# A nanobody at the C-terminal end of caltractin

The last residue of caltractin, a calcium-binding protein taken here from a fungus of uncertain classification, is a tyrosine. It ends a short tail beside a hydrophobic helical surface fringed with charged residues, and this region formed the site for a 119-residue nanobody. All structures and outcomes below were computed: the interfaces were modelled, and their effects on binding predicted rather than measured.

Target sequence: MMTNVKSYKASKNTSSKPRRNELTAEQKQEIREAFDLFDTDGSGTIDLKELKVAMRALGFEPKKDEVKKLIAEIDKNGSGTIDFNEFLELMTAKMEEILKAFRLFDDDNTGKISFKNLKRVAKELGENLTDEEIQEMIDEADKDGDGEINEEEFLRVMKKTSLY

Starting nanobody: EVQLVESGGGLVQPGGSLRLSCAASGRTGGLYAYGWFRQAPGQEREFVALIRLIEDNTDYSDSAKGRFTISRDNAKNTVYLQMNSLKPEDTGVYFCAASKILSTAGPYWGQGTQVTVSS

The predicted pose of the binder on its target:
Amino acid sequence: MMTNVKSYKASKNTSSKPRRNELTAEQKQEIREAFDLFDTDGSGTIDLKELKVAMRALGFEPKKDEVKKLIAEIDKNGSGTIDFNEFLELMTAKMEEILKAFRLFDDDNTGKISFKNLKRVAKELGENLTDEEIQEMIDEADKDGDGEINEEEFLRVMKKTSLY
Amino acid sequence: EVQLVESGGGLVQPGGSLRLSCAASGRTGGLYAYGWFRQAPGQEREFVALIRLIEDNTDYSDSAKGRFTISRDNAKNTVYLQMNSLKPEDTGVYFCAASKILSTAGPYWGQGTQVTVSS
């Protein structure tokens, strides 16, 4: 029977310094700045036509289908706009999902994903990854060249791997 | 590098069921997210369902919720879409897509399988 990463990590977690992989103040400020870039009239809202570009300002590459789905979820009343609290909630949820994945790989809680972390998780997933393939994953994300993947590097790559 | 092959499509009456399969082959290490999309003639491709390896994270379009179930068999590198209570509006070509973790190379797409719901 194949295990999934959730099952492997389902053992108890009795202590959490961030309760739910919460965003830092710096990350929240980045979201504010992206929103403000498109709130040109200072109304506290932006046009939903700008949603895709606002997400790109945060480093996401949302696909057309994803943007359509998000608009349908946000614009239930047909206003055609999104306010800052809605934008913040949306971007926070997307970033927190990625950060949950980061924590599963960083299972020794060093704040970085190492070659050993990736190899261990790949083995638990039943993946037949070679050492060269694991190194390619690290090389794709590792901008500072320290041989490991920090949270910022992980977020940057994973923001761009959306299916929809 | 990664090849995705869909199967299980066909002709079915309204109210019927189909189970689609998406088999991944080639350099499949690191595949972590799979999705089903569909396209009717003259329409844009639309999202149907998504499964991520982490957290049993699934997501569905509004039209799929309650009728369709995405699931995964890691041992066979295969993702399924169980489609129940099919309607003529579900007719179209169904595509499987997949992404690798920590890679910008994807997404990878299959060739599609035809689903026709008609009396």

Residues are numbered sequentially along each chain, without an antibody numbering scheme. Every mutation was made in the nanobody, and each trial was built on the running best and compared with it.

## The borders of the site

The first trial made Pro107Leu in CDR3, where the proline only grazed the target's Lys63 and Leu163. The mutation seemed to hurt predicted binding. No reliable pose emerged, and the proline may have mattered by constraining the loop.

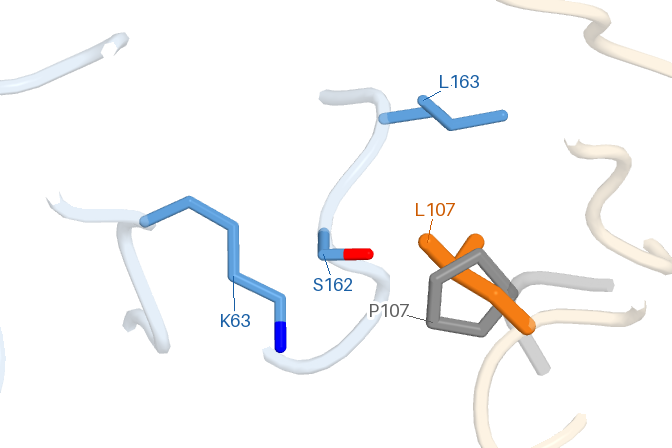
Pro107Leu beside the target's Lys63, Ser162 and Leu163, with the old side chain gray, the new one orange and target residues blue. Each close-up shows one of several predicted models, with close polar atoms joined by dashes; the text follows the consensus of the predictions, so the two can differ.

Gly29Asn altered a CDR1 residue lying loosely against the target's Glu127 and Leu129. The predicted result was a loss of binding relative to the running best. Asn29 rested on Leu129 and hydrogen-bonded to Glu133, while other contacts, including the backbone hydrogen bond from the nanobody's Gly30 to Glu127, disappeared. This exchange did not clearly explain the loss.

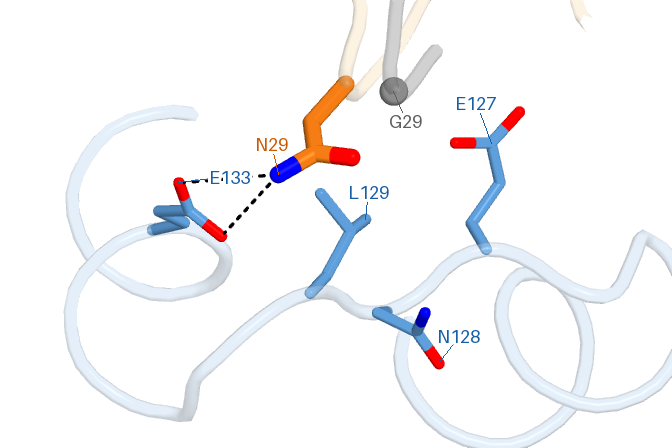
Gly29Asn with the target's Glu127, Leu129 and Glu133.

Gly30Arg and Ile101Met were tried together. Gly30 supplied that bond to Glu127, and Ile101, in CDR3, lay against the target's Phe105 and Met158. With both swapped in, the nanobody ended up a weaker predicted binder. Its placement was uncertain, and either lost glycine flexibility or a poorer hydrophobic fit could have been responsible.

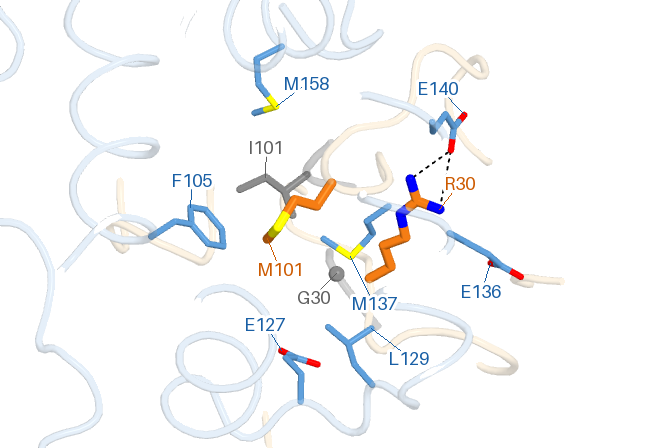
Gly30Arg and Ile101Met with the target's Phe105, Glu127 and Met158.

Thr104Ser shortened a CDR3 residue that hydrogen-bonded to the target's Glu140. Against the running best, predicted binding was about equivalent. Serine kept the bond, suggesting that the methyl group contributed little, and the starting design was retained.

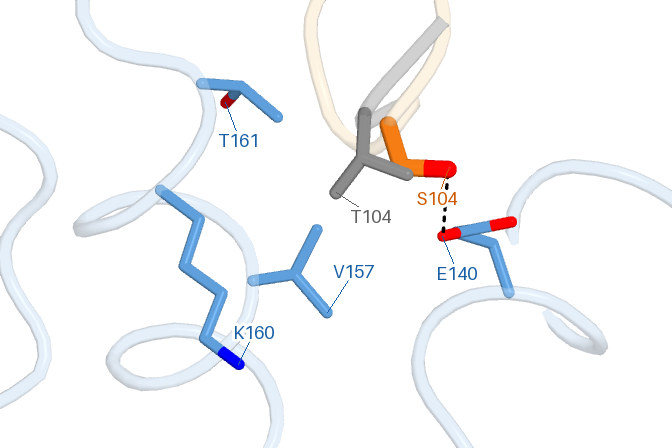
Thr104Ser with the target's Glu140, Lys160 and Thr161.

## The helical face and its acidic rim

The next trial combined Tyr32Phe in CDR1 with Arg52Lys in CDR2. Tyr32 leaned on the target's Met158, and Arg52 formed a salt bridge with Glu97. The pair improved predicted binding and became the running best. Phe32 stayed on Met158, while Lys52 preserved the bridge and also packed against Glu97 and the terminal Tyr164. Removing a hydroxyl from nonpolar surroundings may have helped, as may the slimmer cation, but this trial could not separate them.

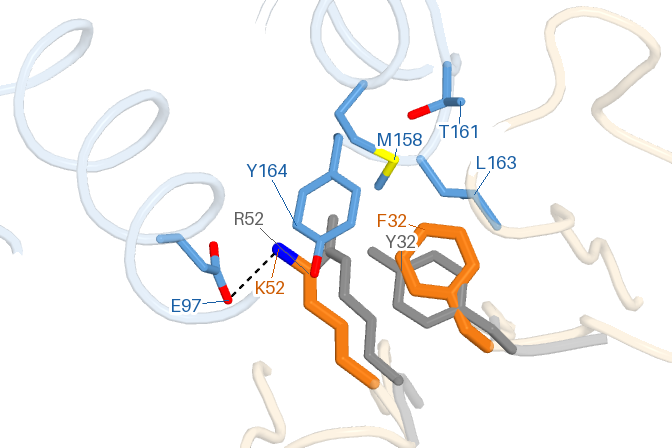
Tyr32Phe and Arg52Lys with the target's Glu97, Met158 and Tyr164.

Ile54Leu was paired with Leu102Ser. Ile54, in CDR2, covered the target's Leu104 and Phe105, and Leu102, in CDR3, nestled among Met137, Phe154 and Met158. The effect on predicted binding was a large reduction. No dependable pose was found. Putting a small polar residue in a hydrophobic hollow was the likelier cause, though it was not tested alone.

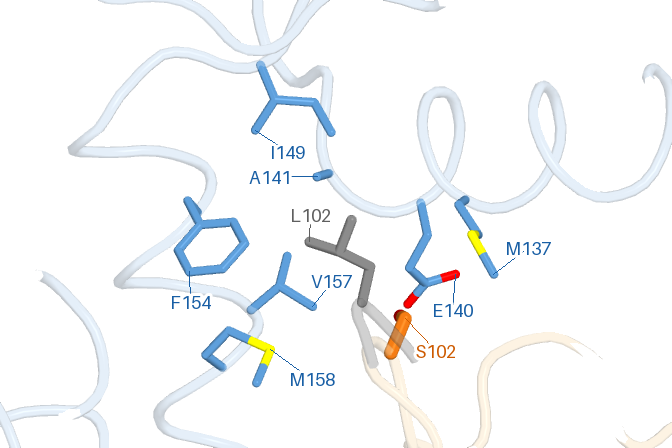
Leu102Ser, overlaid on the earlier design's pose, with the target's Met137, Phe154 and Met158.

Gly29Arg and Asp56Glu changed peripheral residues, the glycine near the target's Glu127 and Leu129 and the CDR2 aspartate just reaching Val5. Together they seemed to hurt predicted binding badly. The complex could not be modelled with confidence, and such faint original contacts offered no explanation.

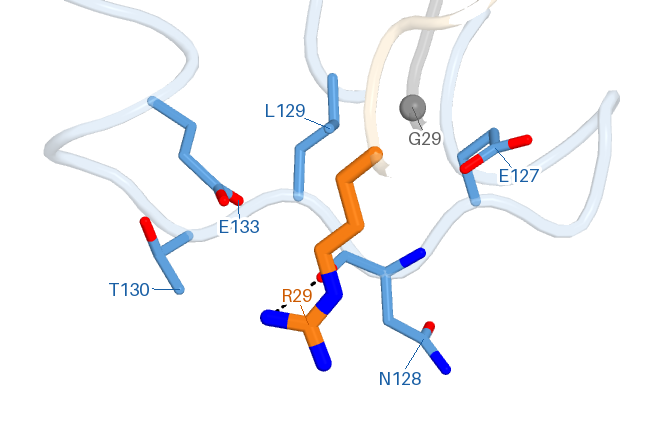
Gly29Arg with the target's Glu127, Leu129 and Glu133.

Leu53His and Ile101Glu followed. Leu53, in CDR2, brushed the target's Leu125, whereas Ile101 sat against Phe105, Met137 and Met158. Binding was predicted to fall far below the running best. The variant had no settled pose. Burying a carboxylate among nonpolar side chains is costly and probably contributed, although the histidine may also have done so.

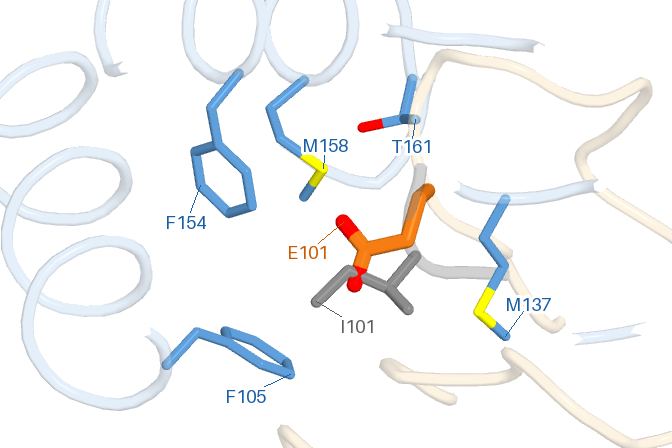
Ile101Glu, overlaid on the earlier design's pose, with the target's Phe105, Met137 and Met158.

Lys52Phe replaced the residue that bridged to the target's Glu97 and touched Tyr164, while Asp56Ser altered the faint contact with Val5. These substitutions left a much weaker predicted binder. Its position was unresolved. Phenylalanine cannot pair with Glu97 as arginine and lysine had, a plausible cause that the accompanying mutation left unproven.

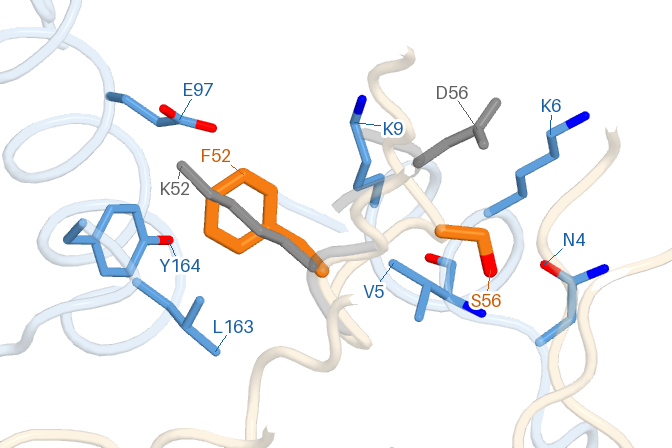
Lys52Phe and Asp56Ser, overlaid on the earlier design's pose, with the target's Val5, Glu97 and Tyr164.

Arg27Asp reversed a CDR1 charge that formed salt bridges with the target's Glu133 and Glu136. Compared with the running best, predicted binding was far worse. No trustworthy pose remained, most likely because attraction to this acidic patch had become repulsion.

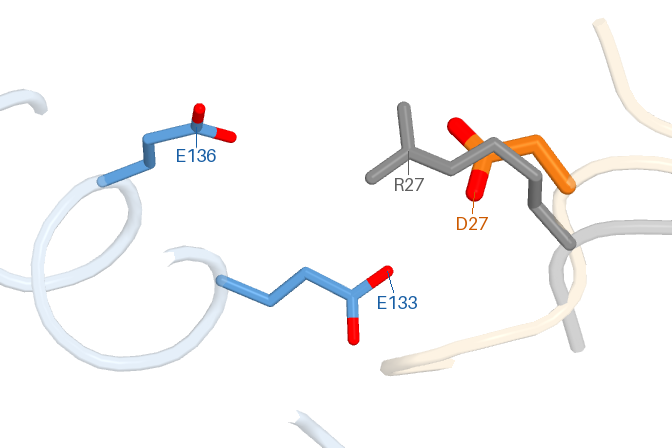
Arg27Asp with the target's Glu133 and Glu136.

## The C-terminal tail and the residues around it

Leu31Ile and Gly35Lys both lay in CDR1, with marginal contacts to the target's Glu127 and Leu163, respectively. The combination impaired predicted binding. Ile31 remained marginal, but Lys35 formed a salt bridge with Glu66, lay against Tyr164 and hydrogen-bonded to its backbone. Meanwhile the nanobody's Leu50 and Ser99 lost hold of Leu163, and its Arg72 lost a bridge to Glu127. The long lysine may have crowded the tail, though the isoleucine could share responsibility.

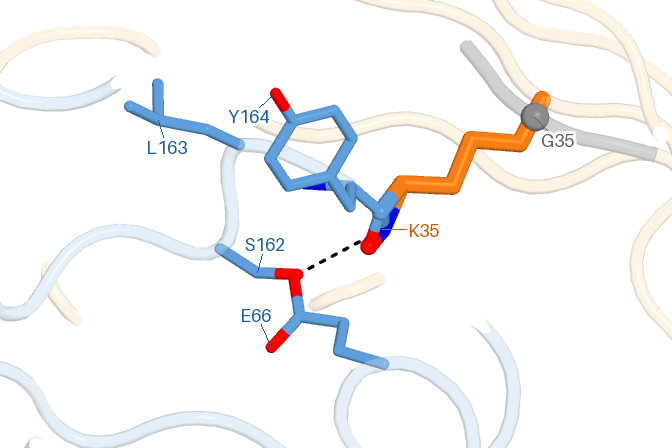
Gly35Lys with the target's Glu66, Leu163 and Tyr164.

Ser99Glu lengthened a CDR3 residue that rested on the target's Leu163. Judged against the running best, the effect was a large improvement in predicted binding, and the mutation was carried forward. Glu99 ran along Thr161, Ser162 and Leu163 and hydrogen-bonded to the backbone of Ser162, Leu163 and Tyr164. The nanobody's Ala33 gained contact with Tyr164, and Phe32 moved from Met158 to Leu125 and Glu127. A carboxylate can accept bonds from successive backbone amides, so glutamate probably had the reach and chemistry to secure the tail.

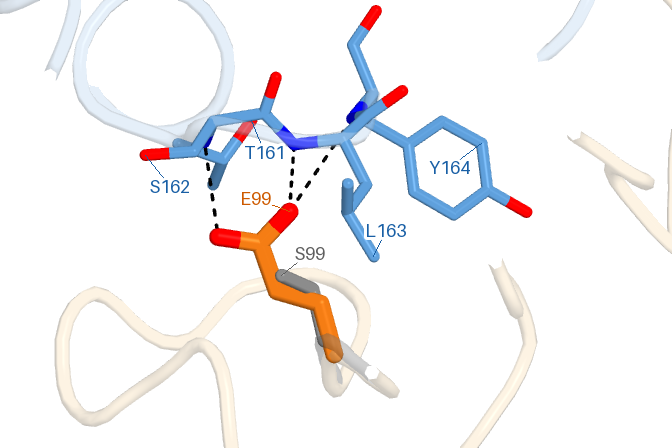
Ser99Glu with the target's Thr161, Ser162, Leu163 and Tyr164.

Leu31Asn placed a polar group where the leucine had only skimmed the target's Glu127. The mutation seemed to hurt binding in the prediction. Asn31 was equally peripheral, and the contacts did not account for the decline.

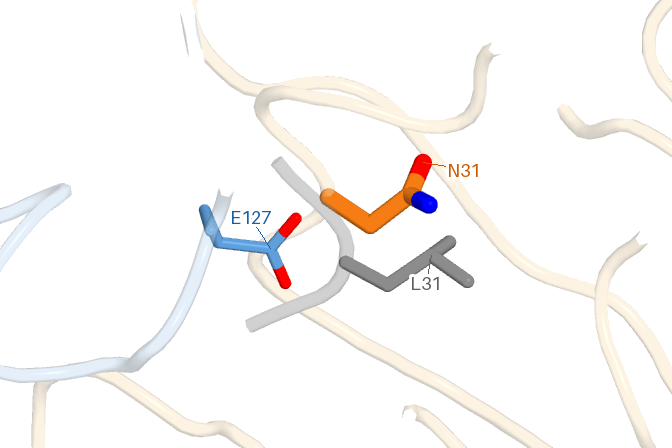
Leu31Asn beside the target's Glu127.

Phe32Tyr restored the original residue at a position that now touched the target's Leu125, Glu127 and Tyr164 and made a backbone hydrogen bond to Tyr164. The result was a large loss of predicted binding. The pose shifted, with Tyr32 lying on Met158 and hydrogen-bonding to Thr161, while the nanobody's Ala33 left Tyr164 and its Glu44 lost a bridge to Lys68. The hydroxyl apparently favored a different seating. This isolated a preference for phenylalanine, at least with Glu99 present.

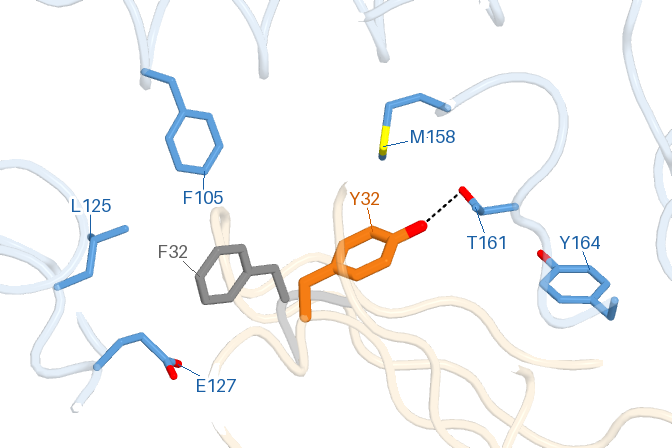
Phe32Tyr with the target's Leu125, Glu127, Met158, Thr161 and Tyr164.

Arg27Tyr and Glu99Val replaced the partner of the target's Glu133 and Glu136 and the residue bonded to the tail's backbone. With both swapped in, the nanobody was predicted to bind far more weakly. Tyr27 scarcely reached Glu133, and Val99 touched Thr161 and Leu163 without hydrogen bonds. Both polar anchors had gone, so their shares of the loss could not be assigned.

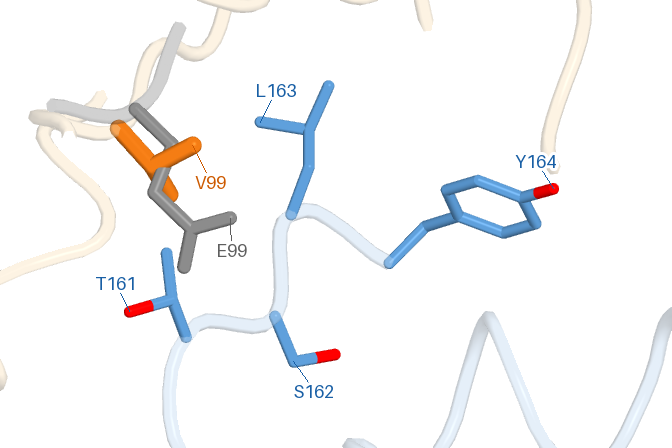
Glu99Val with the target's Thr161, Ser162, Leu163 and Tyr164.

## The surface around the target's Phe105

Ile101Val and Ser103Arg were made together in CDR3. Ile101 contacted the target's Phe105, Phe154, Met158 and Tyr164, while Ser103 lay at the edge of Val157 and Thr161. Relative to the running best, predicted binding was far worse. The model gave no convincing pose. Valine may have underfilled the hydrophobic surface, or arginine may have been too bulky beside it.

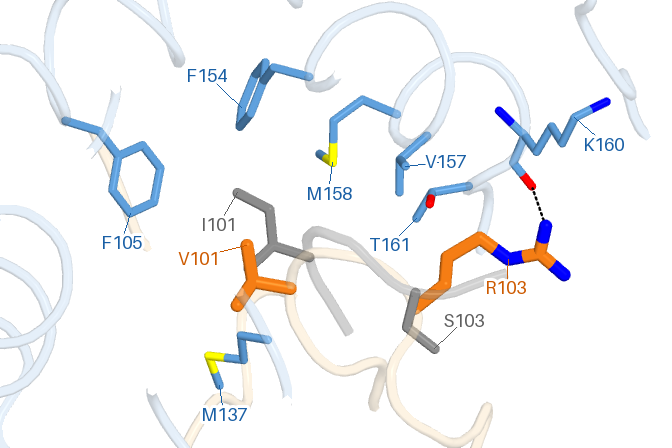
Ile101Val and Ser103Arg with the target's Phe105, Phe154, Val157, Met158 and Thr161.

Gly29Met was combined with Ile54Thr. The glycine lay lightly against the target's Glu127 and Leu129, and the isoleucine covered Leu104 and Phe105. The pair improved predicted binding and was kept. Met29 and Thr54 made only slight contact, with Glu127 and Leu104 respectively, but the nanobody's Thr28 now hydrogen-bonded to Glu127 and its Leu31 reached Phe105. Arg27 gave up Glu136, and Phe32 left Leu125 and Glu127. The gain may have come from a resettling of CDR1, and neither mutation could be credited alone.

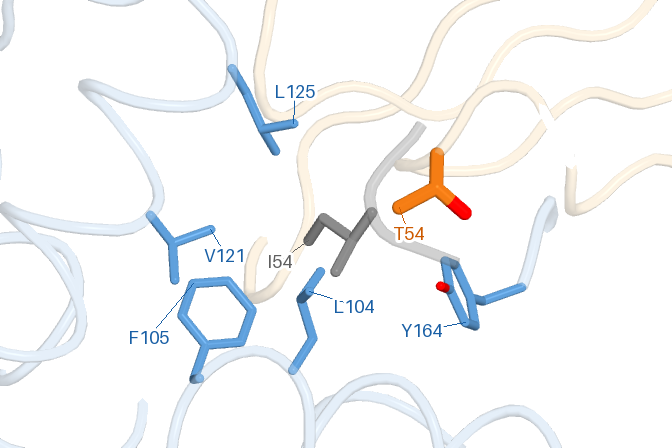
Ile54Thr with the target's Leu104, Phe105 and Leu125.

## The resulting interface

The best design overall carried Gly29Met, Tyr32Phe, Arg52Lys, Ile54Thr and Ser99Glu. It was predicted to bind far better than the starting nanobody, with a confidently modelled interface.

Final nanobody: EVQLVESGGGLVQPGGSLRLSCAASGRTMGLFAYGWFRQAPGQEREFVALIKLTEDNTDYSDSAKGRFTISRDNAKNTVYLQMNSLKPEDTGVYFCAAEKILSTAGPYWGQGTQVTVSS

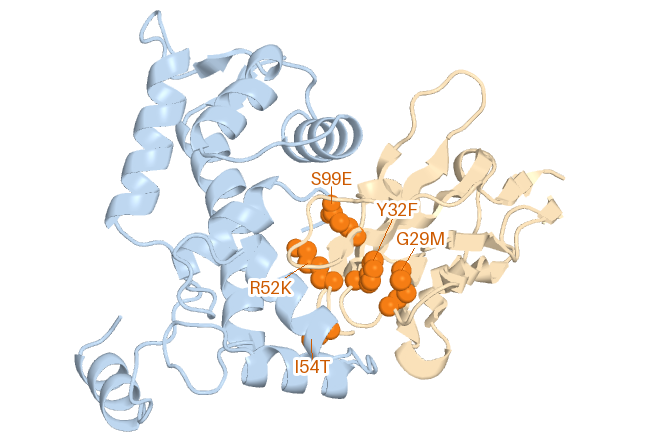
The final complex, with the target pale blue, the nanobody pale orange and side chains that differ from the start shown as orange spheres.

The predictions favored a binder that held the target's tail by its backbone. Glutamate at position 99, bonded to Ser162 and Leu163 in the final model, gave the clearest gain from a single mutation. Nearby, phenylalanine was preferred to tyrosine at position 32, and Ala33 and Leu50 provided nonpolar contact with the target's Tyr164 and Leu163.

The hydrophobic face, formed by the target's Phe105, Met137, Phe154, Val157 and Met158, appeared to call for aliphatic side chains. Ile101 and Leu102 supplied them, joined in the final model by Leu31 and Leu53. Every variant altering position 101 or 102 fared worse, although each also carried another mutation.

Around this face, the predictions favored complementary charge: arginine at position 27 for the acidic rim, where it finally paired with the target's Glu127, and a cation at position 52 for Glu97. The nanobody's Glu44, Arg45, Asp59 and Asp62 paired with the target's Lys68, Asp65, Lys69 and Lys76, but were never varied. Serine served as well as threonine at position 104, and positions 29 and 54 accepted some change.

The predictions argued against an acid at position 27, asparagine at 29 or 31, and leucine in place of Pro107. Less directly, they disfavored polar residues at 101 and 102 and a long side chain at 35.